The target, AerA from Streptomycetaceae, had this sequence: MDNEVRHSVTRIWEDVLRLDDLAAGDNFFELGGHSLSASQVISRIRDSLQVEVSLAAFFEYPTIAELAHFVARQRALAHADGPRREKGEG

The starting binder, a nanobody of 118 residues, had this sequence: EVQLVESGGGLVQPGRSLTLSCAASGFIEDIPMMGWYRQAPGKQRELVAAIIYQNPLYADSVKGRFTISRDNAKNSIYLQMNSLRPEDTALYYCAAKTPLGSGSYIYWGQGTQVTVSS

Predicted structure:
């Protein structure tokens, strides 16, 4: 379980959507999310977690738990591949 | 269970327009997330546009040219494609996503071919 990633995604969603106490099963779009807010989340995830999240990923993984798991997997793949990533921190 | 049938594809010249339709059978009121993907030969499938409740999302490559819409009375979504370019050539798929518990499923149509060529 990637608690660091889940906590980061949760905080990003809470800030972008201006909501509190979000749960792992909450759906971004049911909470009032839209394309602009999705873009803001994508940008913040890129900046803080060094993972590129596409719009398709939001459509396919619309809950906190699903998106956080996707992000954690992408971070793990980037570190496992080594020569493909130059980030330094993950 | 949801079944999706696409139509409206074809061969068109660059700069022309097409409208794709996707008819959904099943309980459309329970499918808040629907959209269009496309896949060109040798490329990964990519999201083109989605409509979530009443809010559209678009890939950057199609913003300003494509418009997605939904008609609940006809259980359908549409993709109006204007100013078509050769790089829009692809098999276009309708997709629907149902939220179930912590997981969800994506239902796919068979696809409709769009070919933009001189």
């Amino acid at each position: 379980m990637d608690n660091e990633v889940r906590h980061s995604v949760t905080r990003i969603w809470e800030d972008v959507l201006r909501l509190d106490d979000l749960a792992a099963g909450d759906n971004f779009f049911e909470l009032g999310g839209h394309s602009l807010s999705a873009s803001q989340v994508i940008s913040r995830i890129r900046d803080s977690l060094q993972v590129e999240v596409s719009l398709a990923a939001f459509f396919e993984y619309p809950t906190i738990a699903e998106l956080a798991h996707f992000v954690a997997r992408q971070r793990a793949l980037a570190h496992a591949d080594g020569p493909r990533r130059e980030k330094g921190e993950g | 269970e949801v079944q999706l049938v696409e139509s409206g594809g074809g061969l068109v010249q660059p700069g022309r327009s097409l409208t794709l339709s996707c008819a959904a059978s099943g309980f459309i009121e329970d499918i808040p997330m629907m959209g269009w993907y496309r896949q060109a030969p040798g490329k990964q499938r990519e999201l083109v546009a989605a409509i979530i409740y009443q809010n559209p999302l678009y890939a950057d490559s199609v913003k300003g040219r494509f418009t997605i819409s939904r008609d609940n009375a006809k259980n359908s979504i549409y993709l109006q494609m204007n100013s078509l370019r050769p790089e829009d050539t692809a098999l276009y798929y309708c997709a629907a996503k149902t939220p179930l518990g912590s997981g969800s499923y994506i239902y796919w149509g068979q696809g409709t071919q769009v070919t933009v060529s001189s």

The site on AerA was built from helices and loops. It combined hydrophobic residues, including Phe29, Leu55, Ala56, Phe58 and Phe59, with the acidic Glu30, Glu60 and Glu66 and a stretch running from Gly32 to Ser35. All structures and binding effects described here were computed, and none was measured.

Residues were numbered sequentially along each chain, without an antibody numbering scheme. Every mutation was made in the best nanobody so far, called the template.

The first design combined Met33 to Ala in CDR1 with Ile52 to His and Tyr53 to Gly in CDR2. The old residues had no assignable contacts, because the starting nanobody could not be placed reliably on AerA. Predicted binding far surpassed that of the start, and this design became the template. Ala33 lay against target Phe59, while His52 met target Phe29 and hydrogen-bonded to target Asn27; Gly53 had no lasting partner. A smaller residue at 33 may have made room for the phenyl ring, although the three effects were not separated.

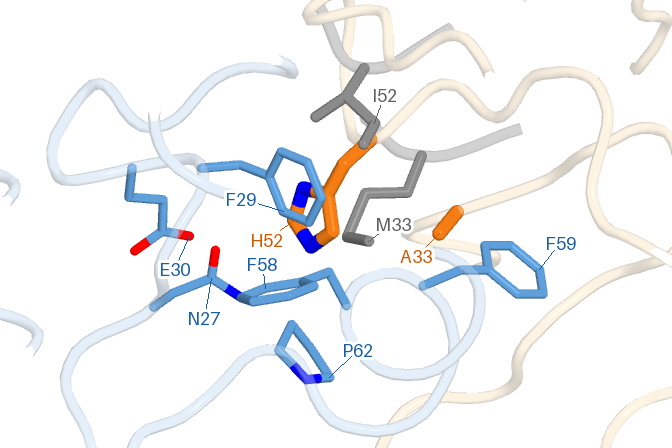
Ile52 to His and Met33 to Ala near target Asn27, Phe29 and Phe59, with old side chains gray, new ones orange and target residues blue. The close-ups each come from a single predicted structure, whose polar contacts are dashed; only those that persist from model to model count as bonds in the text.

Met34 to Gly, Gly35 to Leu and Leu100 to Glu came next. Met34 and Gly35 had grazed target Phe59, and Leu100, in CDR3, had rested on target Glu66. The mutations were expected to weaken the complex greatly and were dropped. No reliable pose remained, perhaps through crowding at 35 or repulsion between the glutamates.

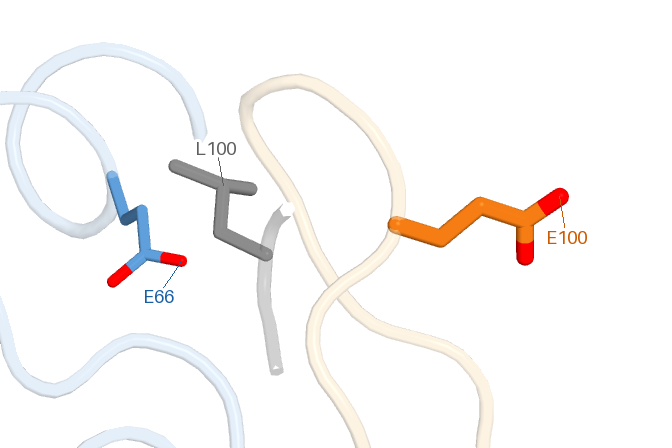
Leu100 to Glu, overlaid on the template's pose beside target Glu66.

Pro99 to Val altered a CDR3 residue with no persistent target contact. Predicted binding after this mutation was about the same, and the template kept proline. Val99 also found no partner. Elsewhere, binder Lys97 gained a hydrogen bond to the backbone of target Glu60 while Leu100 left target Glu66, changes that may have offset each other.

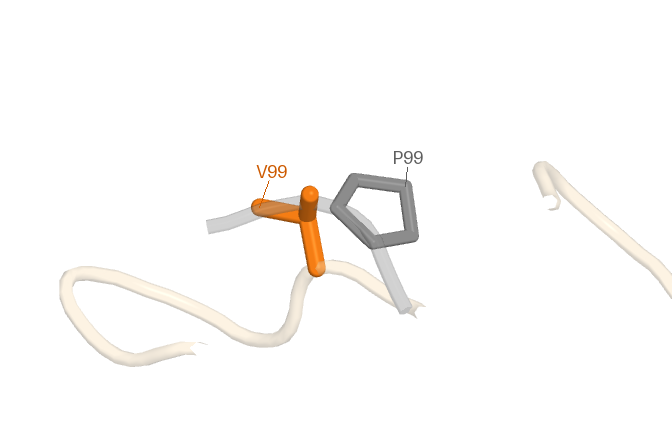
Pro99 to Val, with no target residue near enough to draw.

Gly35 to Asp, Ala59 to Ser and Ile106 to Met were made together. Binder Gly35 and Ala59 had brushed target Phe59 and Leu55, respectively, and Ile106 in CDR3 had lain against target Phe59 and Glu60. Modelled binding trailed far behind the template's, with no settled pose. A carboxylate beside a phenyl ring was one plausible cost.

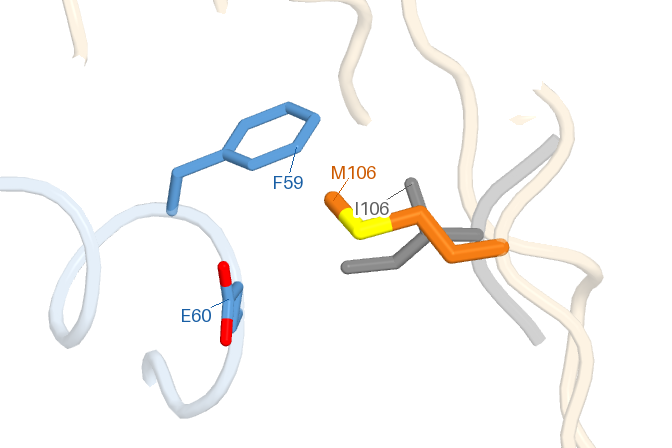
Ile106 to Met, overlaid on the template's pose near target Phe59 and Glu60.

A CDR2 design joined His52 to Leu, Asn55 to Phe and Ala59 to Ser. His52 had engaged target Asn27 and Phe29, Asn55 had hydrogen-bonded to the latter's backbone, and Ala59 had skimmed target Leu55. The complex was expected to be much weaker, and its geometry was uncertain. Neither the leucine nor the phenylalanine side chain could replace the hydrogen bonds, which probably contributed.

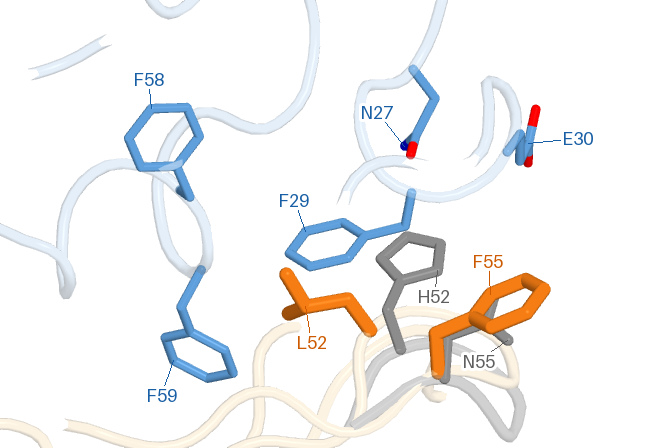
His52 to Leu and Asn55 to Phe, overlaid on the template's pose near target Asn27 and Phe29.

Ala33 to Ser, Lys97 to Arg and Gly103 to Asp followed. Ala33 had touched target Phe59; in CDR3, Lys97 had touched target Phe59 and Glu60, while Gly103 had no regular partner. Predicted binding improved, and all three entered the template. Ser33 kept its contact and Asp103 remained free. Arg97 lay against target Phe59 and Pro62, hydrogen-bonded to the backbone of target Glu60 and formed a salt bridge with target Glu66, which Leu100 no longer touched. His52 shifted its hydrogen bond from target Asn27 to Glu30. Arginine's guanidinium group, able to serve several acceptors at once, offered a likely explanation, though it was not tested alone.

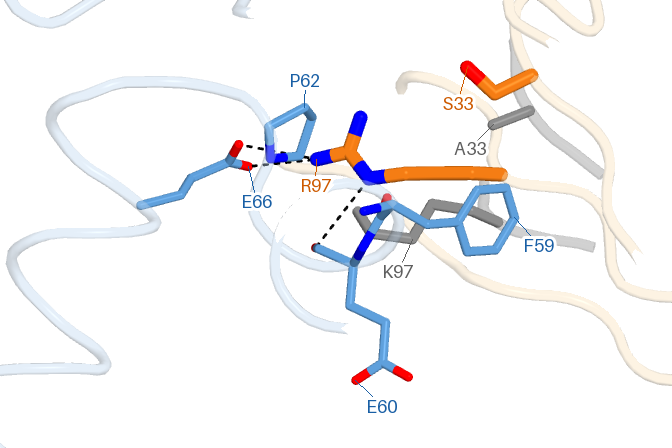
Lys97 to Arg and Ala33 to Ser near target Phe59, Glu60, Pro62 and Glu66.

Ser33 to Gly, Arg97 to Trp and Ile106 to Trp replaced a neighbor of target Phe59, the salt-bridge partner of target Glu66 and a neighbor of target Glu60. Computed binding fell far short of the template's, and no dependable pose emerged. The lost charge and two bulky indole rings were both possible causes.

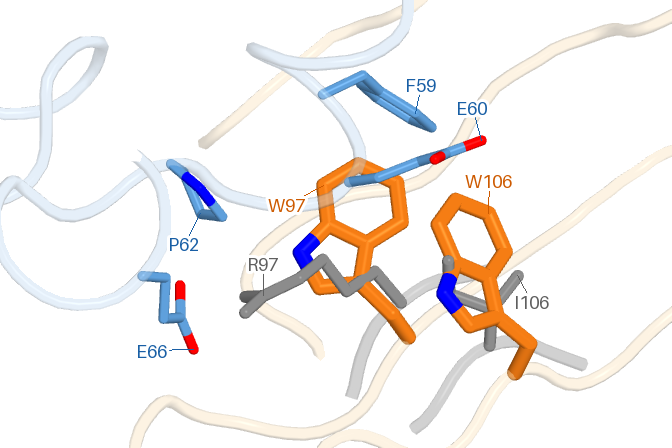
Arg97 to Trp and Ile106 to Trp near target Phe59, Glu60 and Glu66.

Another design carried Asn55 to Gln, Tyr58 to Phe and Ala59 to Gly. Asn55 had hydrogen-bonded to the backbones of target Phe29 and Gly33, the Tyr58 backbone had bonded to target Ser35, and Ala59 had grazed target Leu55. The mutations were expected to weaken the complex and were not kept. Contacts at binder positions 58 and 59 survived, but Gln55 held only target Gly33, and binder Leu57 lost target His34. The longer amide may have fitted the target backbone less precisely.

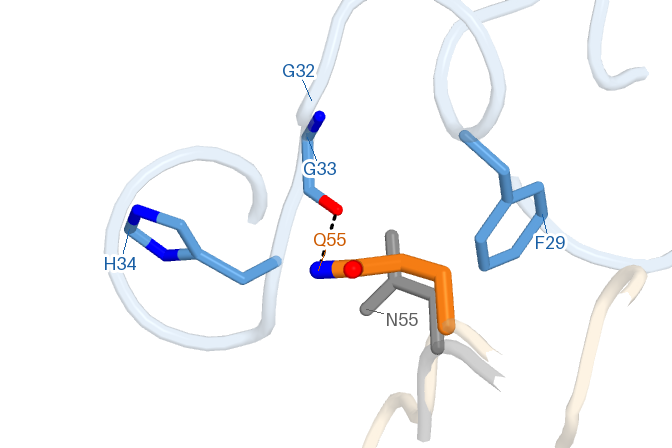
Asn55 to Gln near target Phe29, Gly33 and His34.

His52 to Leu, Asn55 to Ser and Leu57 to Gln also lay in CDR2. His52 had contacted target Phe29 and Glu30, Asn55 the target backbone, and Leu57 target Phe29, His34, Ser35 and Leu55. Predicted binding was sharply reduced, leaving no trustworthy pose. Hydrogen bonding and hydrophobic packing had probably suffered together.

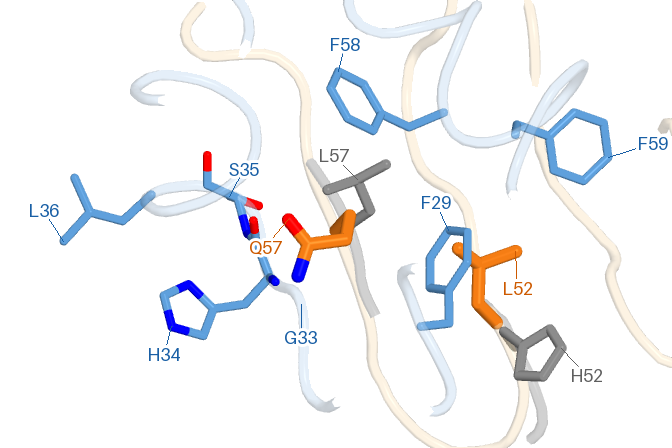
Leu57 to Gln and His52 to Leu, overlaid on the template's pose near target Phe29, His34 and Ser35.

Ile106 to Arg changed only the residue resting against target Glu60. Modelled binding lagged far behind the template's, and the nanobody could not be placed with confidence. A nearby acid was evidently insufficient to favor a positive charge; the position may have needed compact, nonpolar packing.

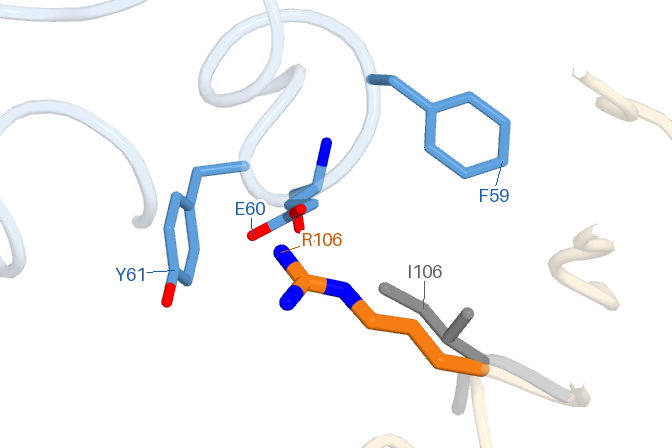
Ile106 to Arg, overlaid on the template's pose near target Phe59, Glu60 and Tyr61.

Pro99 to Val was then made in the current template, where the proline still lacked a steady partner. The mutation was expected to strengthen the complex and was carried forward. Val99 made no lasting contact either, so the contacts did not explain the gain. Its earlier neutrality suggested a dependence on the surrounding sequence, possibly through the shape of CDR3.

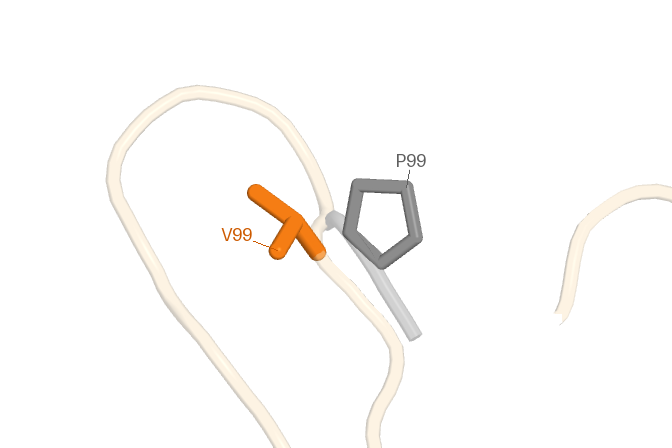
Pro99 to Val, with no target residue within drawing distance.

Ser33 to Tyr, Leu57 to Ser and Ala96 to Phe were combined. Ser33 and, marginally, Ala96 had touched target Phe59, while Leu57 had spanned target Phe29, His34, Ser35 and Leu55. Predicted binding dropped steeply, without a defined pose. The new rings may have crowded the interface, and serine offered little of leucine's packing surface.

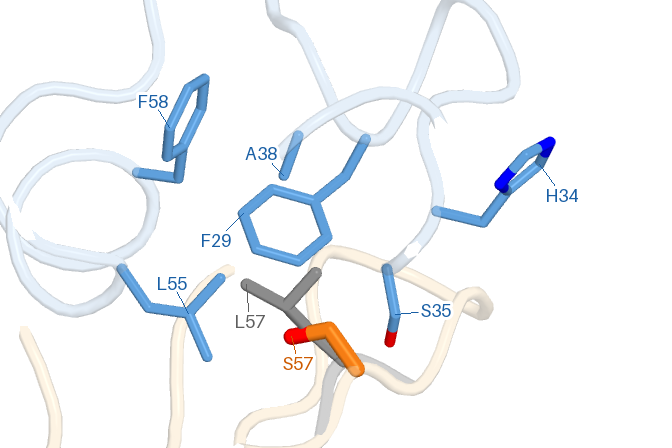
Leu57 to Ser, overlaid on the template's pose near target Phe29, His34, Ser35 and Leu55.

Ser33 to Trp, Met34 to Trp and Arg97 to His changed three neighbors of target Phe59, Met34 being only a glancing one. Computed binding was far below the template's, and no contacts could be assigned. Bulk in CDR1 was a possible cause, as was histidine's shorter reach toward target Glu66.

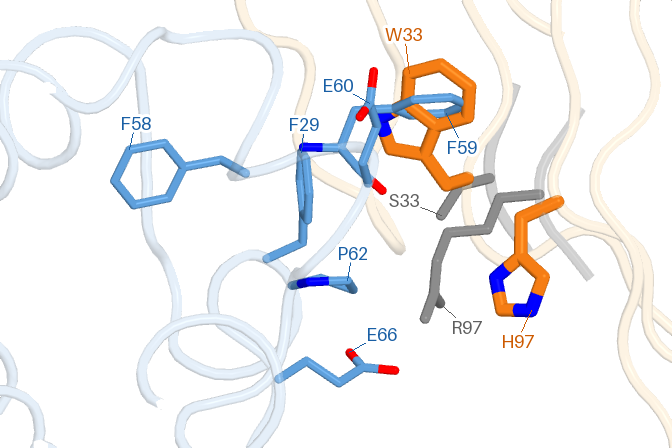
Arg97 to His and Ser33 to Trp, overlaid on the template's pose near target Phe59 and Glu66.

His52 to Arg replaced the ring that lay against target Phe29 and Glu30 and hydrogen-bonded to the latter. This mutation was expected to weaken the complex severely. No reliable pose was found, suggesting that attraction to the glutamate could not compensate for a poorer fit.

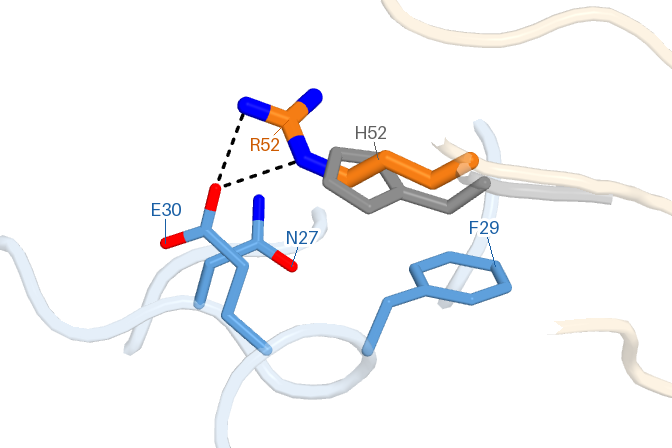
His52 to Arg near target Asn27, Phe29 and Glu30.

Ser33 to Lys, Gly35 to Ala and Arg97 to Gly all bordered target Phe59, and Arg97 had also reached target Glu60, Pro62 and Glu66. Predicted binding was greatly reduced, and the pose became uncertain. Removal of the arginine side chain or added bulk in CDR1 could have been responsible.

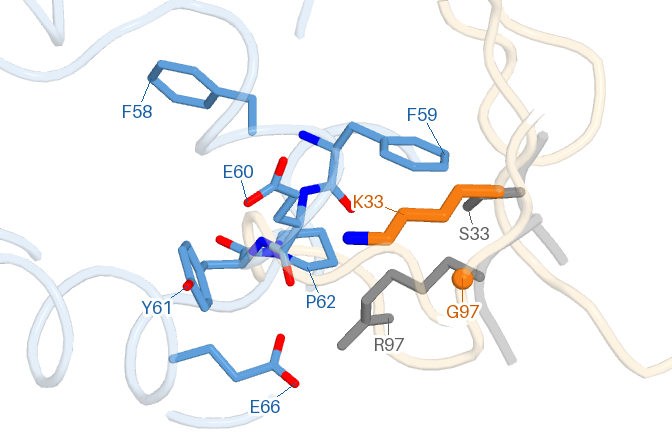
Arg97 to Gly and Ser33 to Lys, overlaid on the template's pose near target Phe59, Glu60 and Glu66.

Ala50 to Val enlarged a CDR2 residue that touched target Phe59. Modelled binding trailed the template's by a wide margin, although a pose persisted. Val50 reached target Phe29 as well as Phe59, and binder Ile106 gained contact with target Phe59, but binder Leu57 lost target His34 and Ser35. The branched side chain may have acted as a wedge, adding local contacts at the expense of the wider fit.

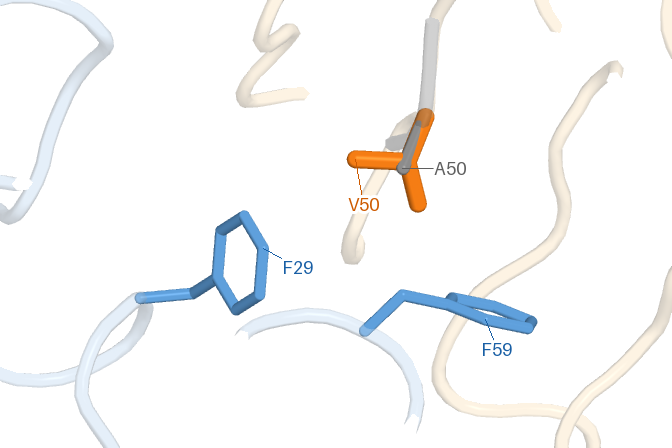
Ala50 to Val near target Phe29 and Phe59.

His52 to Ile, Gln54 to Lys and Arg97 to Lys replaced the partner of target Glu30, a residue with no steady contact, and the partner of target Glu66. The complex was expected to be far weaker and had no dependable geometry. Restoring the starting residues at 52 and 97 probably disrupted polar contacts, though their shares were unresolved.

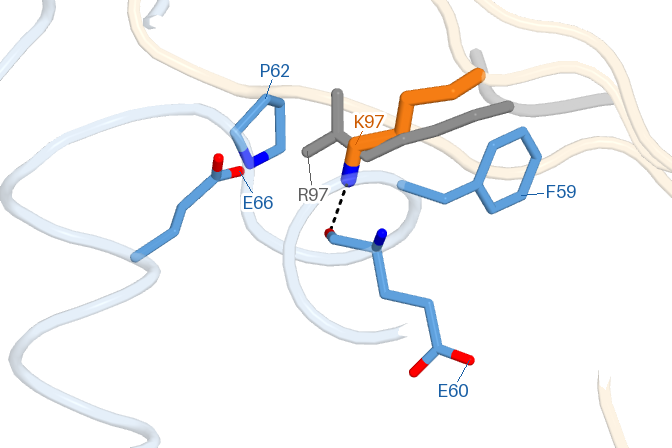
Arg97 to Lys near target Phe59, Glu60, Pro62 and Glu66.

His52 to Ile was also made alone, beside target Phe29 and Glu30. Predicted binding fell heavily, again with no secure pose. Together with the arginine result, this implied that the position needed histidine's combination of a compact, flat ring and hydrogen bonding.

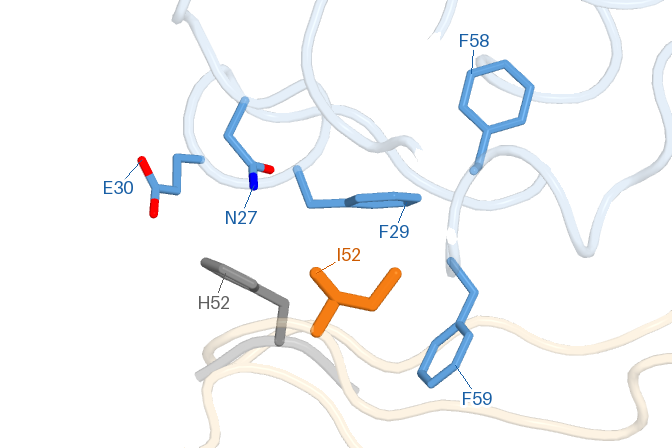
His52 to Ile near target Asn27, Phe29 and Glu30.

Glu29 to Ser, Ser33 to Gly and His52 to Arg formed another design. Binder Glu29 had no consistent partner, Ser33 had touched target Phe59, and His52 had held target Phe29 and Glu30. Computed binding fell far below the template's, with no assignable contacts. Arg52 had produced a similar result alone and may have sufficed here.

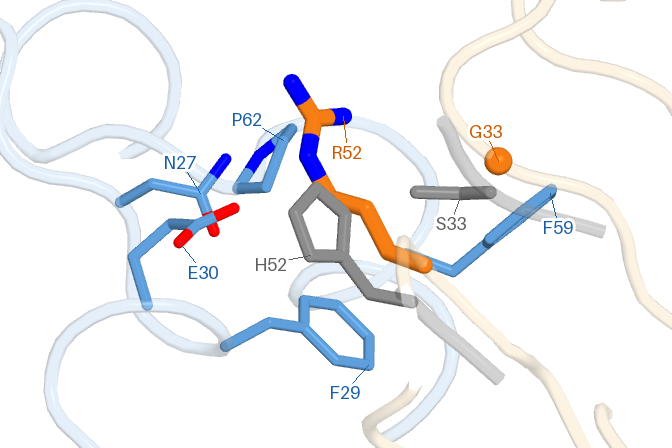
His52 to Arg and Ser33 to Gly near target Phe29, Glu30 and Phe59.

The best design overall carried Met33 to Ser, Ile52 to His, Tyr53 to Gly, Lys97 to Arg, Pro99 to Val and Gly103 to Asp. It had a confidently modelled interface and was predicted to bind far better than the start.

Its sequence was: EVQLVESGGGLVQPGRSLTLSCAASGFIEDIPSMGWYRQAPGKQRELVAAIHGQNPLYADSVKGRFTISRDNAKNSIYLQMNSLRPEDTALYYCAARTVLGSDSYIYWGQGTQVTVSS

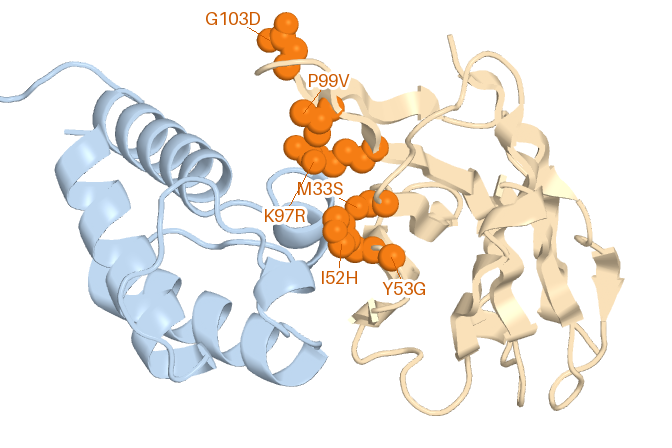
The whole final complex, with AerA pale blue, the nanobody pale orange and side chains differing from the start as orange spheres.

The predictions favored a binder that surrounded target Phe59 with small side chains, namely Ser33, Ala50 and Ala95, and used Arg97 to reach past that ring to the target's Glu60 backbone and Glu66 carboxylate. Nonpolar Ile106 rested on target Glu60. In the framework, which was never varied, Tyr37 touched target Ala56 and Phe59 and hydrogen-bonded to target Glu60, while Leu47 covered target Leu55 and Ala56.

Around target Phe29, the favored binder residues were histidine at 52, bonding to target Glu30, a short amide at 55 for the target backbone, and leucine at 57 for broad packing. Position 58 bonded to target Ser35 through its backbone. Valine at 99 helped only in the later template, without steady target contact.

The predictions argued most directly against Ile or Arg at 52, Val at 50 and Arg at 106. Bulky residues at 33 and replacements of Asn55, Leu57 or Arg97 also fared poorly, though only in combinations. Despite the site's acidic residues, positive charge appeared useful only where the side chain also fitted.